The target is a restriction endonuclease type IV Mrr domain-containing protein from Clostridium.

Target sequence: MKIDSILRILDKNCKVKGVEYNILEKDYNSILVHLKGKYKENLFKYHRIDMVFKEDYEEFLNAMKNQGINKGIYITTGVFEAGLHKRENRTWFFKKIVLEDYRYFFKRQLGLKGRVSDLFKNKKINFYKYLPD

Starting minibinder sequence: MSEAAENFFHFLFALFVNFVAQNNGEDDAEEYVLALRPGLSKKTAKKIVKLVLDFRASLSKEAGGATSGIDMEKLIEKRIKELGEEFEKILKSN

Predicted starting complex, target first:
């Protein structure tokens, strides 16, 4: 899904729910948004990429720190570099960061319960190769 | 593109159509379909949105009966093939 499509969905959802938002960064493959709800704030990132590396994740953490935000959602069309989930436990700031790869997206859209690791155990799906524009 | 690759492409397209429909409604999902496939009629786009919503609903119900990850994977592979066949029927009727 293209970044402009994500922004249109986000804008409409925010309008319906009365959530203010501020676009902090936007390029061809990513968008970084500060969501200002009535009772909670989130930093939201959608990243259209095959793999999110440590450096990308550190930039997201720094953006959370600079904005004073304790809740973050990082969504990718690909996967996260191995070991990034262990870094969540090292933040020391009681931050809640959700990392969602393409398998979490499948699970949500299909209305499935259970662990994401049970999906596609026996196949490597190159999700990025088949992305619609 | 092989039949398997075409079926997987239709499957991913269906997931994004569902995502738009669930977040913004069916009319927005139709616009999304037409934006990606501008040669389609509005009638065909509506059929695609209906197919996608029916696919998601039936798969969610069937998955509620699944007992293992292997059963889940086999179910999804079967339904991806069936979805591809229904997509082809709709596209031919455009």
């Amino acid at each position: 899904m293209k970044i402009d499509s994500i922004l249109r969905i986000l804008d409409k959802n925010c309008k319906v729910k009365g959530v203010e938002y501020n676009i902090l960064e936007k390029d061809y493959n990513s968008i970084l948004v500060h969501l200002k709800g009535k009772y909670k704030e989130n930093l939201f990132k959608y990243h259209r990429i095959d793999m999110v590396f440590k450096e990308d994740y550190e930039e997201f953490l720094n953006a959370m720190k600079n904005q004073g935000i304790n809740k973050g959602i990082y969504i990718t069309t690909g996967v996260f570099e191995a070991g990034l989930h262990k870094r969540e436990n090292r933040t020391w700031f009681f931050k809640k960061i959700v990392l969602e790869d393409y398998r979490y997206f499948f699970k949500r859209q299909l209305g499935l319960k259970g662990r994401v690791s049970d999906l596609f155990k026996n196949k490597k799906i190159n999700f990025y190769k088949y992305l619609p524009d | 593109m092989s039949e398997a690759a075409e079926n997987f492409f239709h499957f991913l397209f269906a997931l994004f159509v569902n995502f738009v429909a669930q977040n913004n409604g069916e009319d927005d999902a139709e616009e999304y379909v037409l934006a990606l496939r501008p040669g389609l009629s509005k009638k065909t786009a509506k059929k695609i949105v209906k197919l996608v919503l029916d696919f998601r609903a039936s798969l969610s119900k069937e998955a509620g009966g699944a007992t293992s990850g292997i059963d889940m994977e086999k179910l999804i592979e079967k339904r991806i093939k069936e979805l591809g066949e229904e997509f082809e029927k709709i596209l031919k009727s455009n």

All structures here are predicted, and every binding outcome is inferred from them rather than measured.

## N23Q

The binder's Asn23 touches target Ile9 and hydrogen-bonds to target Asn13. Does N23Q reduce the predicted hold on the target?

No, the hold is about the same, and the start remains the running best. Gln23 keeps both contacts, so either amide seems to serve.

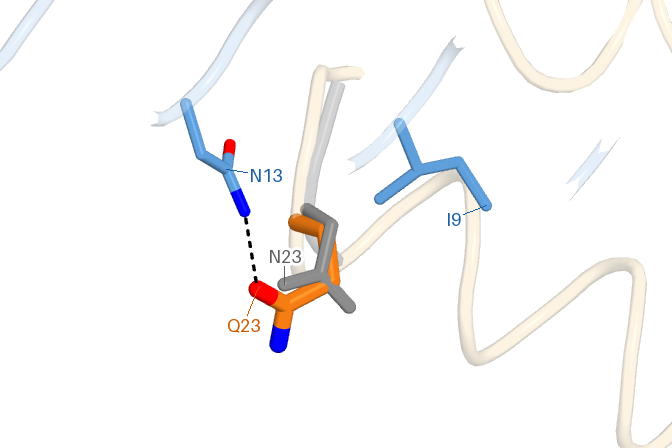
N23Q beside target Ile9 and Asn13, with the old side chain gray, the new one orange and target residues blue. The close-ups each come from a single predicted structure, whose polar contacts are dashed; the text follows the consensus of the predictions, so the two can differ.

## I76L

Binder Ile76 rests against target Phe120. Would I76L be expected to raise or lower binding?

Neither, most likely, so it is not kept. Leu76 meets the same ring, as suits a hydrophobic side chain of equal size.

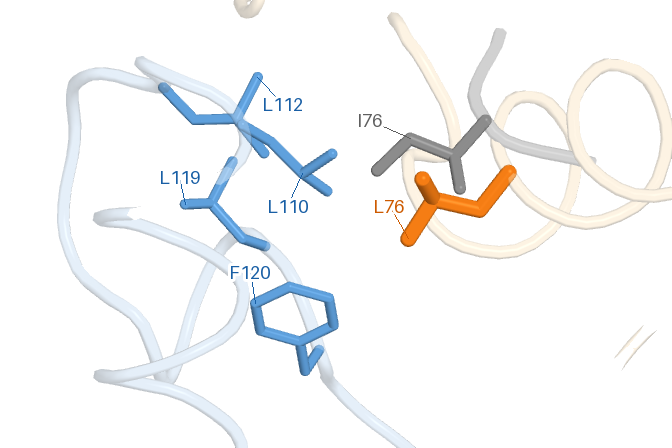
I76L with target Leu110, Leu112, Leu119 and Phe120.

## F16E+N23E+L36Q

Binder Phe16 nestles among target Met1, Phe105, Phe127, Leu131 and Pro132. Binder Asn23 meets target Ile9 and Asn13, and binder Leu36 touches target Asp133. Does F16E+N23E+L36Q gain or lose predicted affinity?

It loses a great deal, and the binder cannot be placed reliably. Burying a charge at position 16 is a plausible cause, though any of the three substitutions could contribute.

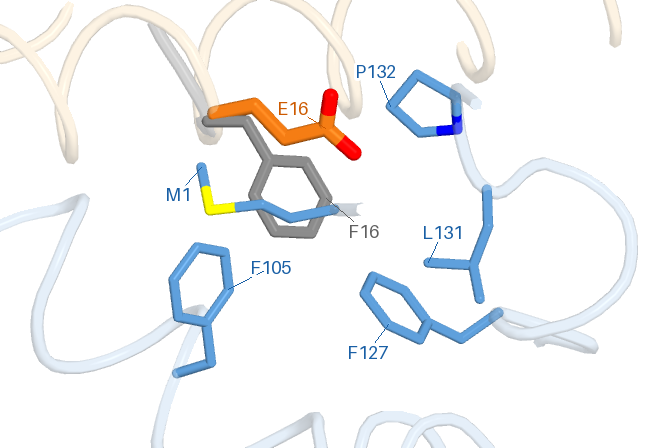
F16E, overlaid on the earlier pose, among target Met1, Phe105 and Leu131.

## F8I+A35E

Binder Phe8 touches target Ile125 and Tyr130, while binder Ala35 has no lasting contact. How is predicted binding affected by F8I+A35E?

Very positively, and this becomes the running best. Ile8 lies against target Phe127 and Tyr130, Glu35 forms a salt bridge with target Arg8, and binder Phe9, Phe11 and Leu12 gain contacts. Better seating of the first helix, the charge pair or both may be responsible.

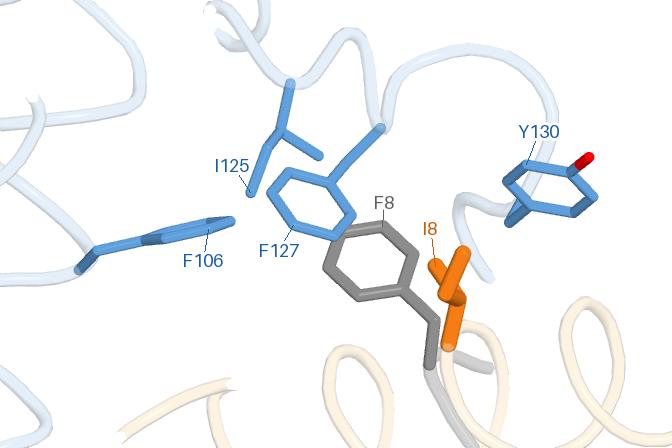
F8I with target Ile125, Phe127 and Tyr130.

## F19T

Binder Phe19 contacts target Met1, Ile9, Phe105 and Gln109, its backbone hydrogen-bonding to the last. Is the F19T variant modelled as stronger or weaker than the running best?

Much weaker, with no dependable placement. Threonine is probably too small and polar for this largely hydrophobic patch.

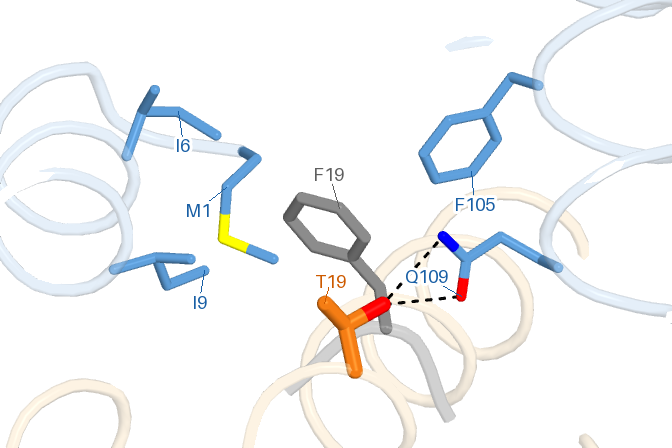
F19T with target Met1, Ile9, Phe105 and Gln109.

## F16D+F19R+E35A

Binder Phe16 and Phe19 share target Met1 and Phe105, and binder Glu35 pairs with target Arg8. Does F16D+F19R+E35A reduce the predicted hold?

Yes, severely, and no clear complex emerges. Two rings become charges and the salt bridge loses its acid, all of which may hurt.

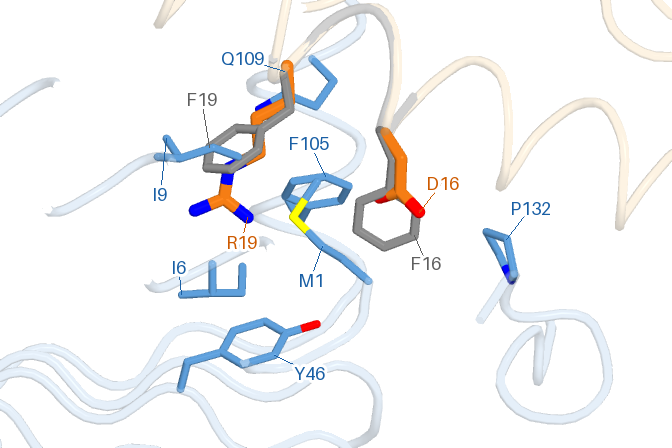
F19R and F16D, overlaid on the earlier pose, near target Met1, Ile9 and Phe105.

## A5L+N18V

Binder Ala5 touches target Tyr130, and binder Asn18 hydrogen-bonds to the backbone and side chain of target Gln109. Would A5L+N18V be expected to raise or lower binding?

Lower it, by a wide margin. Leu5 adds a contact with target Ile125, but Val18 only leans on Gln109. The lost hydrogen bonds may matter, or the larger leucine may shift the helix.

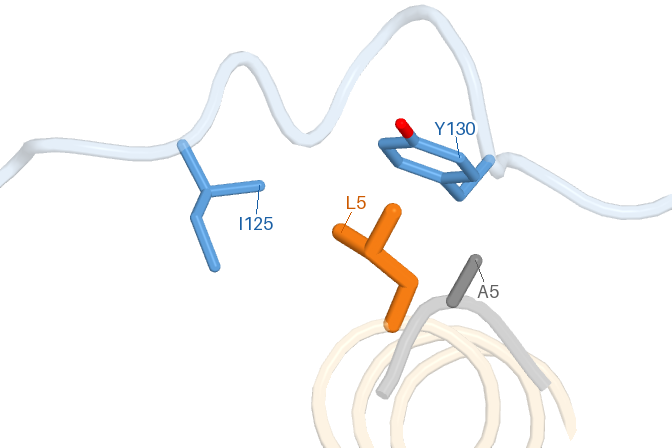
A5L with target Ile125 and Tyr130.

## F16W+S60E+A63Y

Binder Phe16 sits by target Met1 and Phe105. In the binder's third helix, Ser60 hydrogen-bonds to the backbone of target Gly111 and Ala63 grazes target Leu112. Does F16W+S60E+A63Y gain or lose computed affinity?

It loses affinity. Trp16 additionally reaches target Tyr46, but Glu60 gives up the hydrogen bond and, like Tyr63, hardly meets the target. The added bulk apparently buys too little.

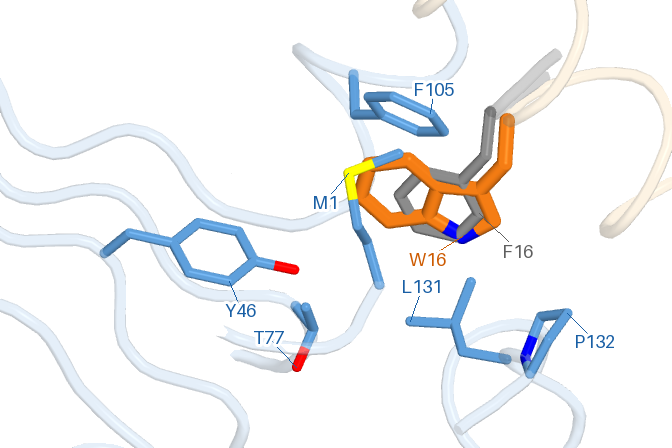
F16W with target Met1, Tyr46 and Phe105.

## F19E

Binder Phe19 covers target Met1, Ile9, Phe105 and Gln109. How is predicted binding affected by F19E?

Very negatively, leaving the binder's position uncertain. As with threonine, a nonpolar ring is lost, and burying a carboxylate probably adds a cost.

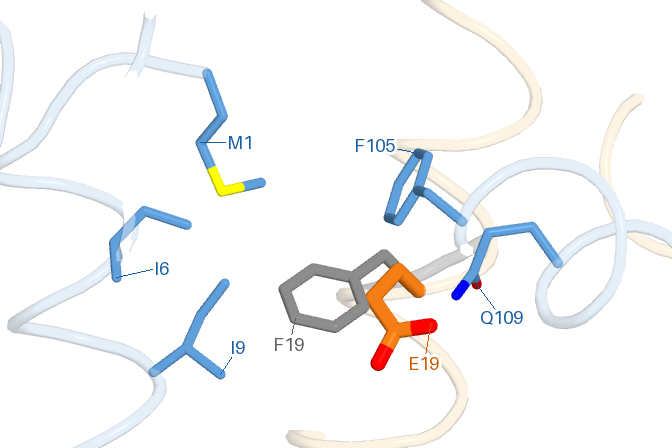
F19E, overlaid on the earlier pose, near target Met1, Ile9 and Phe105.

## N23Q+L59F+I76L

Binder Asn23 meets target Ile9 and Asn13, while binder Leu59 and Ile76 touch target Leu110 and Phe120, respectively. Which better describes N23Q+L59F+I76L in the predictions, a stronger binder or a weaker one?

A stronger one, and the new running best. Gln23 keeps its contacts, Phe59 adds target Leu112, and Leu76 adds target Leu110. Fuller coverage of these leucines may explain the gain. N23Q and I76L are each neutral in the starting design, which hints at L59F without isolating it.

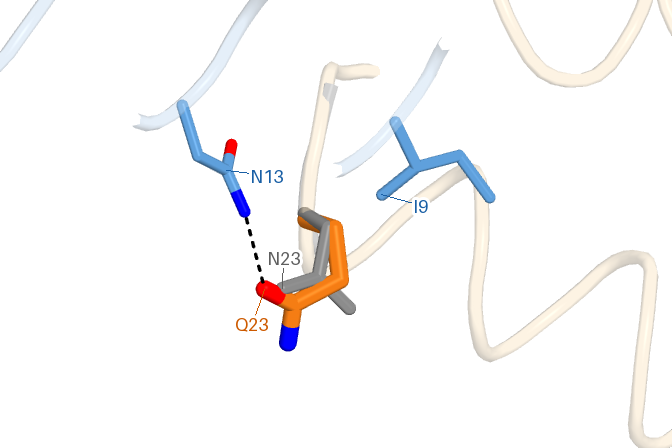
N23Q with target Ile9 and Asn13.

## F16D+F19R+L36F

Binder Phe16 and Phe19 cover the patch around target Met1 and Phe105, and binder Leu36 touches target Asp133. Does F16D+F19R+L36F loosen the modelled hold?

Yes, greatly, and no trustworthy arrangement appears. Binder Glu35 is retained this time, which points toward the two charges replacing the rings, though L36F is not tested alone.

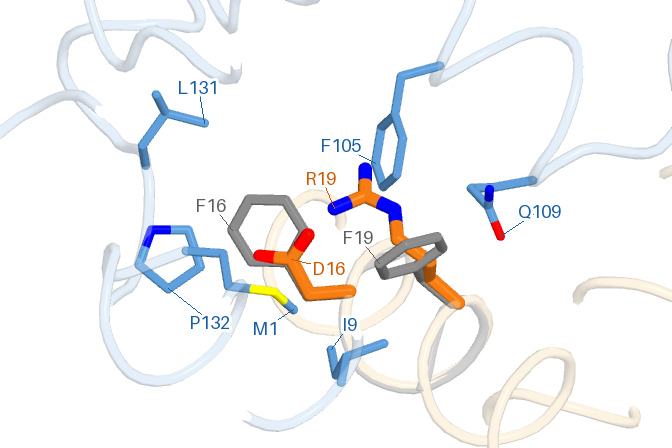
F19R and F16D, overlaid on the earlier pose, near target Met1, Phe105 and Leu131.

## N24T+A63M+E73Y

Binder Asn24 touches target Ile9 and Lys12 and hydrogen-bonds to target Asn13. Binder Ala63 grazes target Leu112, and binder Glu73 hydrogen-bonds to the backbone of target Phe120 and Lys121. Would N24T+A63M+E73Y be expected to raise or lower binding?

Lower it, most likely. Thr24 stays against Ile9 and Lys12, Met63 settles on Leu112, and Tyr73 meets target Phe120 and Lys123. The new packing seemingly fails to repay the hydrogen bonds lost at positions 24 and 73.

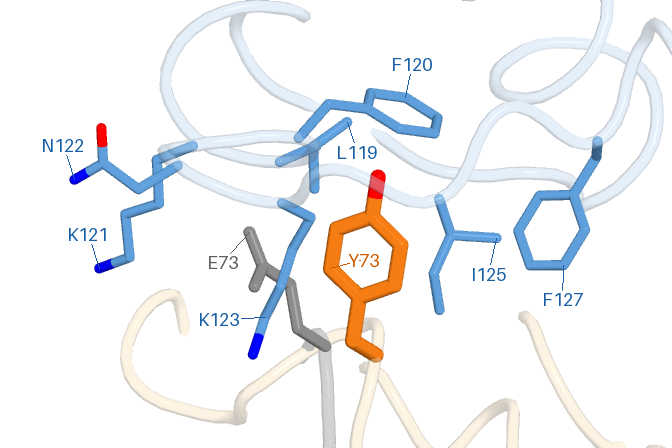
E73Y with target Phe120, Lys121 and Lys123.

## N24E+E35R+F59H

Binder Asn24 hydrogen-bonds to target Asn13, binder Glu35 pairs with target Arg8, and binder Phe59 covers target Leu110 and Leu112. Does N24E+E35R+F59H gain or lose predicted affinity?

It loses heavily, with no reliable placement. Arg35 could repel Arg8 and histidine may suit the leucines poorly, but the three effects cannot be separated.

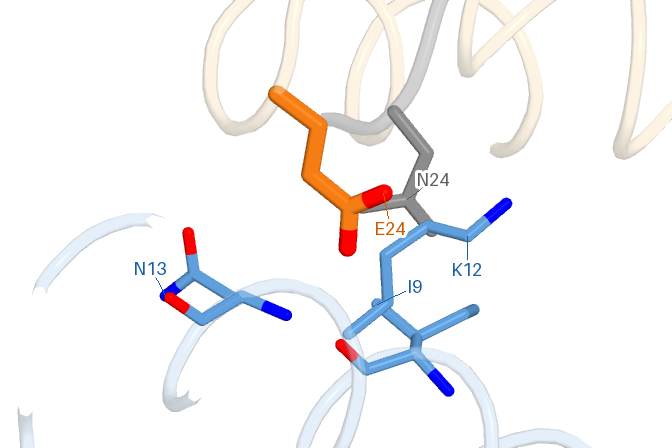
N24E with target Ile9, Lys12 and Asn13.

## F13N+A63L

Binder Phe13 rests on target Pro132, and binder Ala63 skims target Leu112. How is computed binding affected by F13N+A63L?

Negatively. Asn13 still touches Pro132 and Leu63 meets Leu112, so these contacts do not explain the drop. Binder Tyr32 and Leu36 lose target Asp133, perhaps reflecting a looser edge.

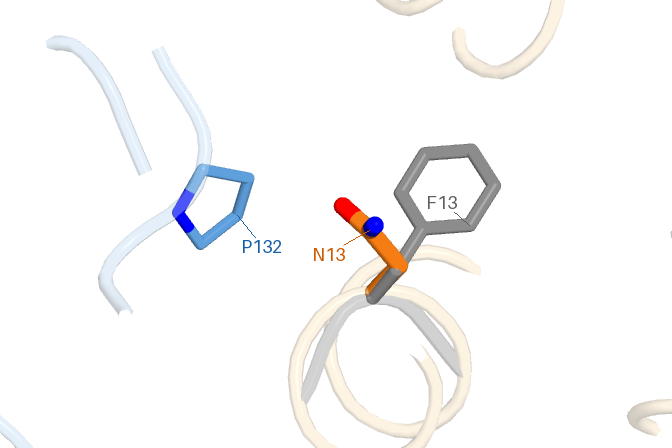
F13N with target Pro132.

## I8F+N24G

Binder Ile8 touches target Ile125, Phe127 and Tyr130, and binder Asn24 meets target Ile9, Lys12 and Asn13. Is I8F+N24G predicted to make a stronger binder or a weaker one?

A much weaker one. Gly24 has no lasting contact, and binder Phe8 and Phe11 both miss Phe127. Losses at both ends of the first helix probably add up.

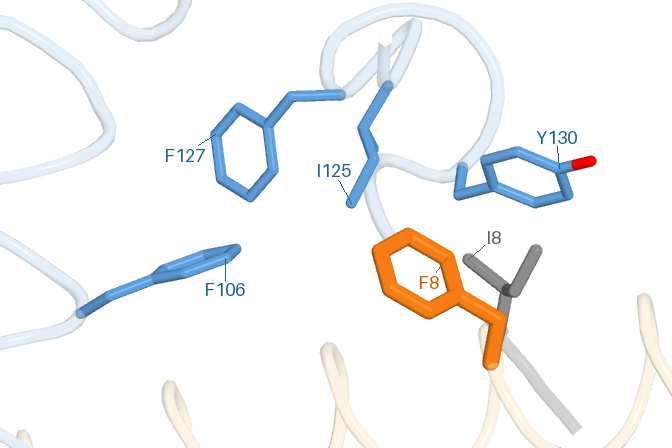
I8F with target Ile125, Phe127 and Tyr130.

## F19Y+L76E

Binder Phe19 lies among target Met1, Ile9, Phe105 and Gln109, and binder Leu76 touches target Leu110 and Phe120. Does F19Y+L76E reduce the predicted hold?

Yes, sharply, and the complex becomes uncertain. A hydroxyl and a charge enter mostly nonpolar surroundings, and either could be responsible.

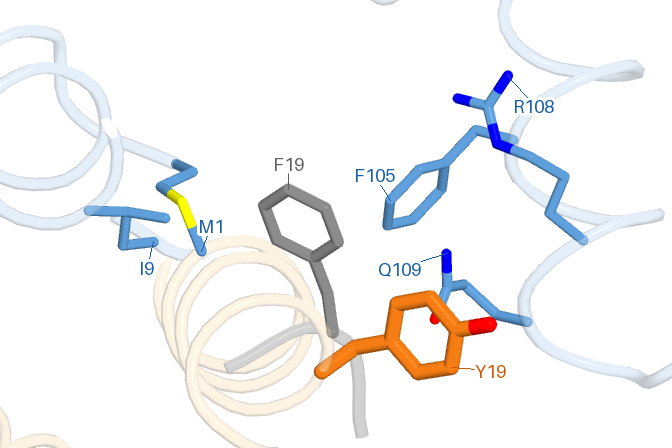
F19Y, overlaid on the earlier pose, near target Ile9, Phe105 and Gln109.

## L12W

Binder Leu12 contacts target Phe106, Phe127, Tyr130, Leu131 and Pro132. Would L12W be expected to raise or lower binding?

Raise it, most likely, and it becomes the running best. Trp12 gives up Tyr130 but adds target Thr77, Tyr102 and Phe105, plus a hydrogen bond to the backbone of Phe127. The indole appears to fill room that leucine leaves empty while supplying an NH donor.

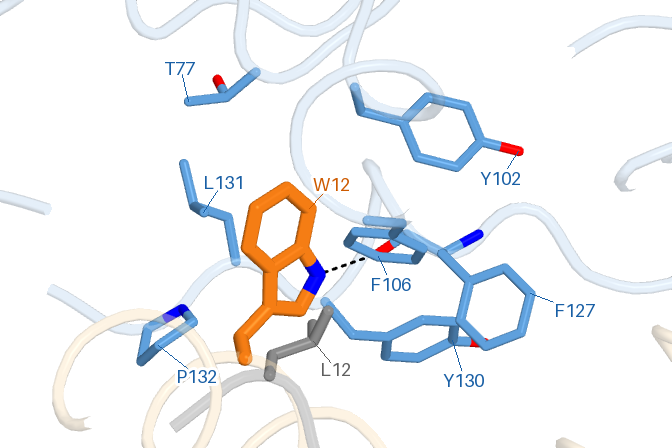
L12W with target Thr77, Tyr102, Phe106 and Phe127.

## F9W+F11Y+M72Y

Binder Phe9 touches target Tyr130, Leu131 and Pro132. Binder Phe11 meets target Phe106, Leu110 and Phe127, and binder Met72 meets target Leu112 and Leu119. Does F9W+F11Y+M72Y gain or lose predicted affinity?

It loses a great deal. Trp9 drops Leu131, but both tyrosines keep their partners, so the contacts explain little. Crowding or buried hydroxyls are possible causes.

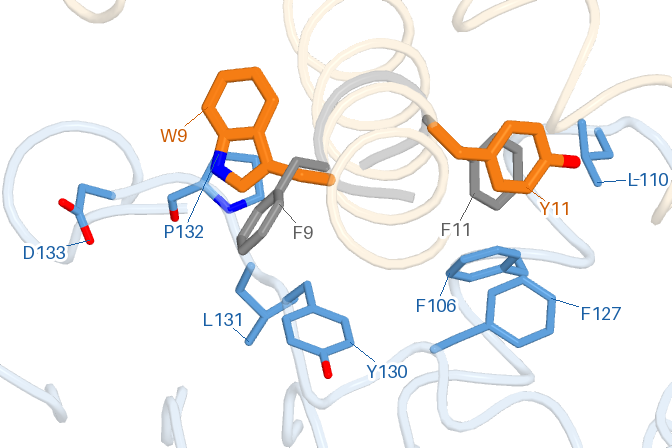
F11Y and F9W with target Phe106, Leu110, Tyr130 and Pro132.

## What does this target want from a binder?

The best design overall carries F8I+L12W+N23Q+A35E+L59F+I76L and is predicted to bind far better than the start.

Final sequence: MSEAAENIFHFWFALFVNFVAQQNGEDDAEEYVLELRPGLSKKTAKKIVKLVLDFRASFSKEAGGATSGIDMEKLLEKRIKELGEEFEKILKSN

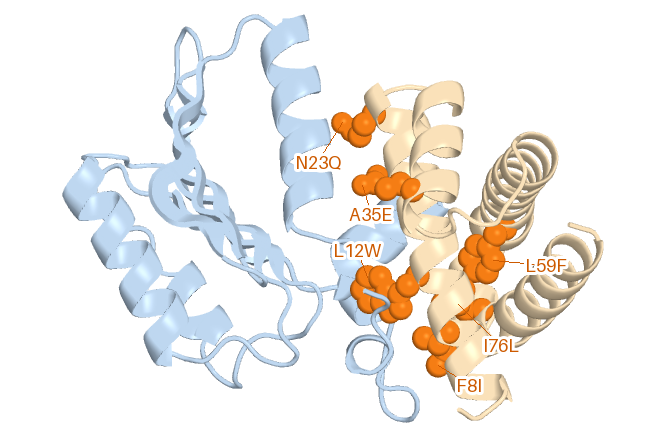
The final complex, with the target pale blue, the binder pale orange and side chains that differ from the start as orange spheres.

The predictions favor a hydrophobic face on the binder's first helix: Ile8 against target Phe127 and Tyr130, a large Trp12 reaching target Tyr102, and Phe16 and Phe19 over target Met1 and Phe105. Binder Phe11, Leu15 and Phe59 extend this nonpolar cover across target Leu110.

Around that core, they favor matched polar groups: binder Glu35 opposite target Arg8, binder Asn18 at target Gln109, and amides at binder positions 23 and 24 beside target Asn13.

They most clearly disfavor a small polar or charged residue at binder position 19. With less certainty, because the substitutions come in groups, they also argue against a charge at position 16, trading hydrogen bonds for packing, and adding bulk where it reaches nothing new.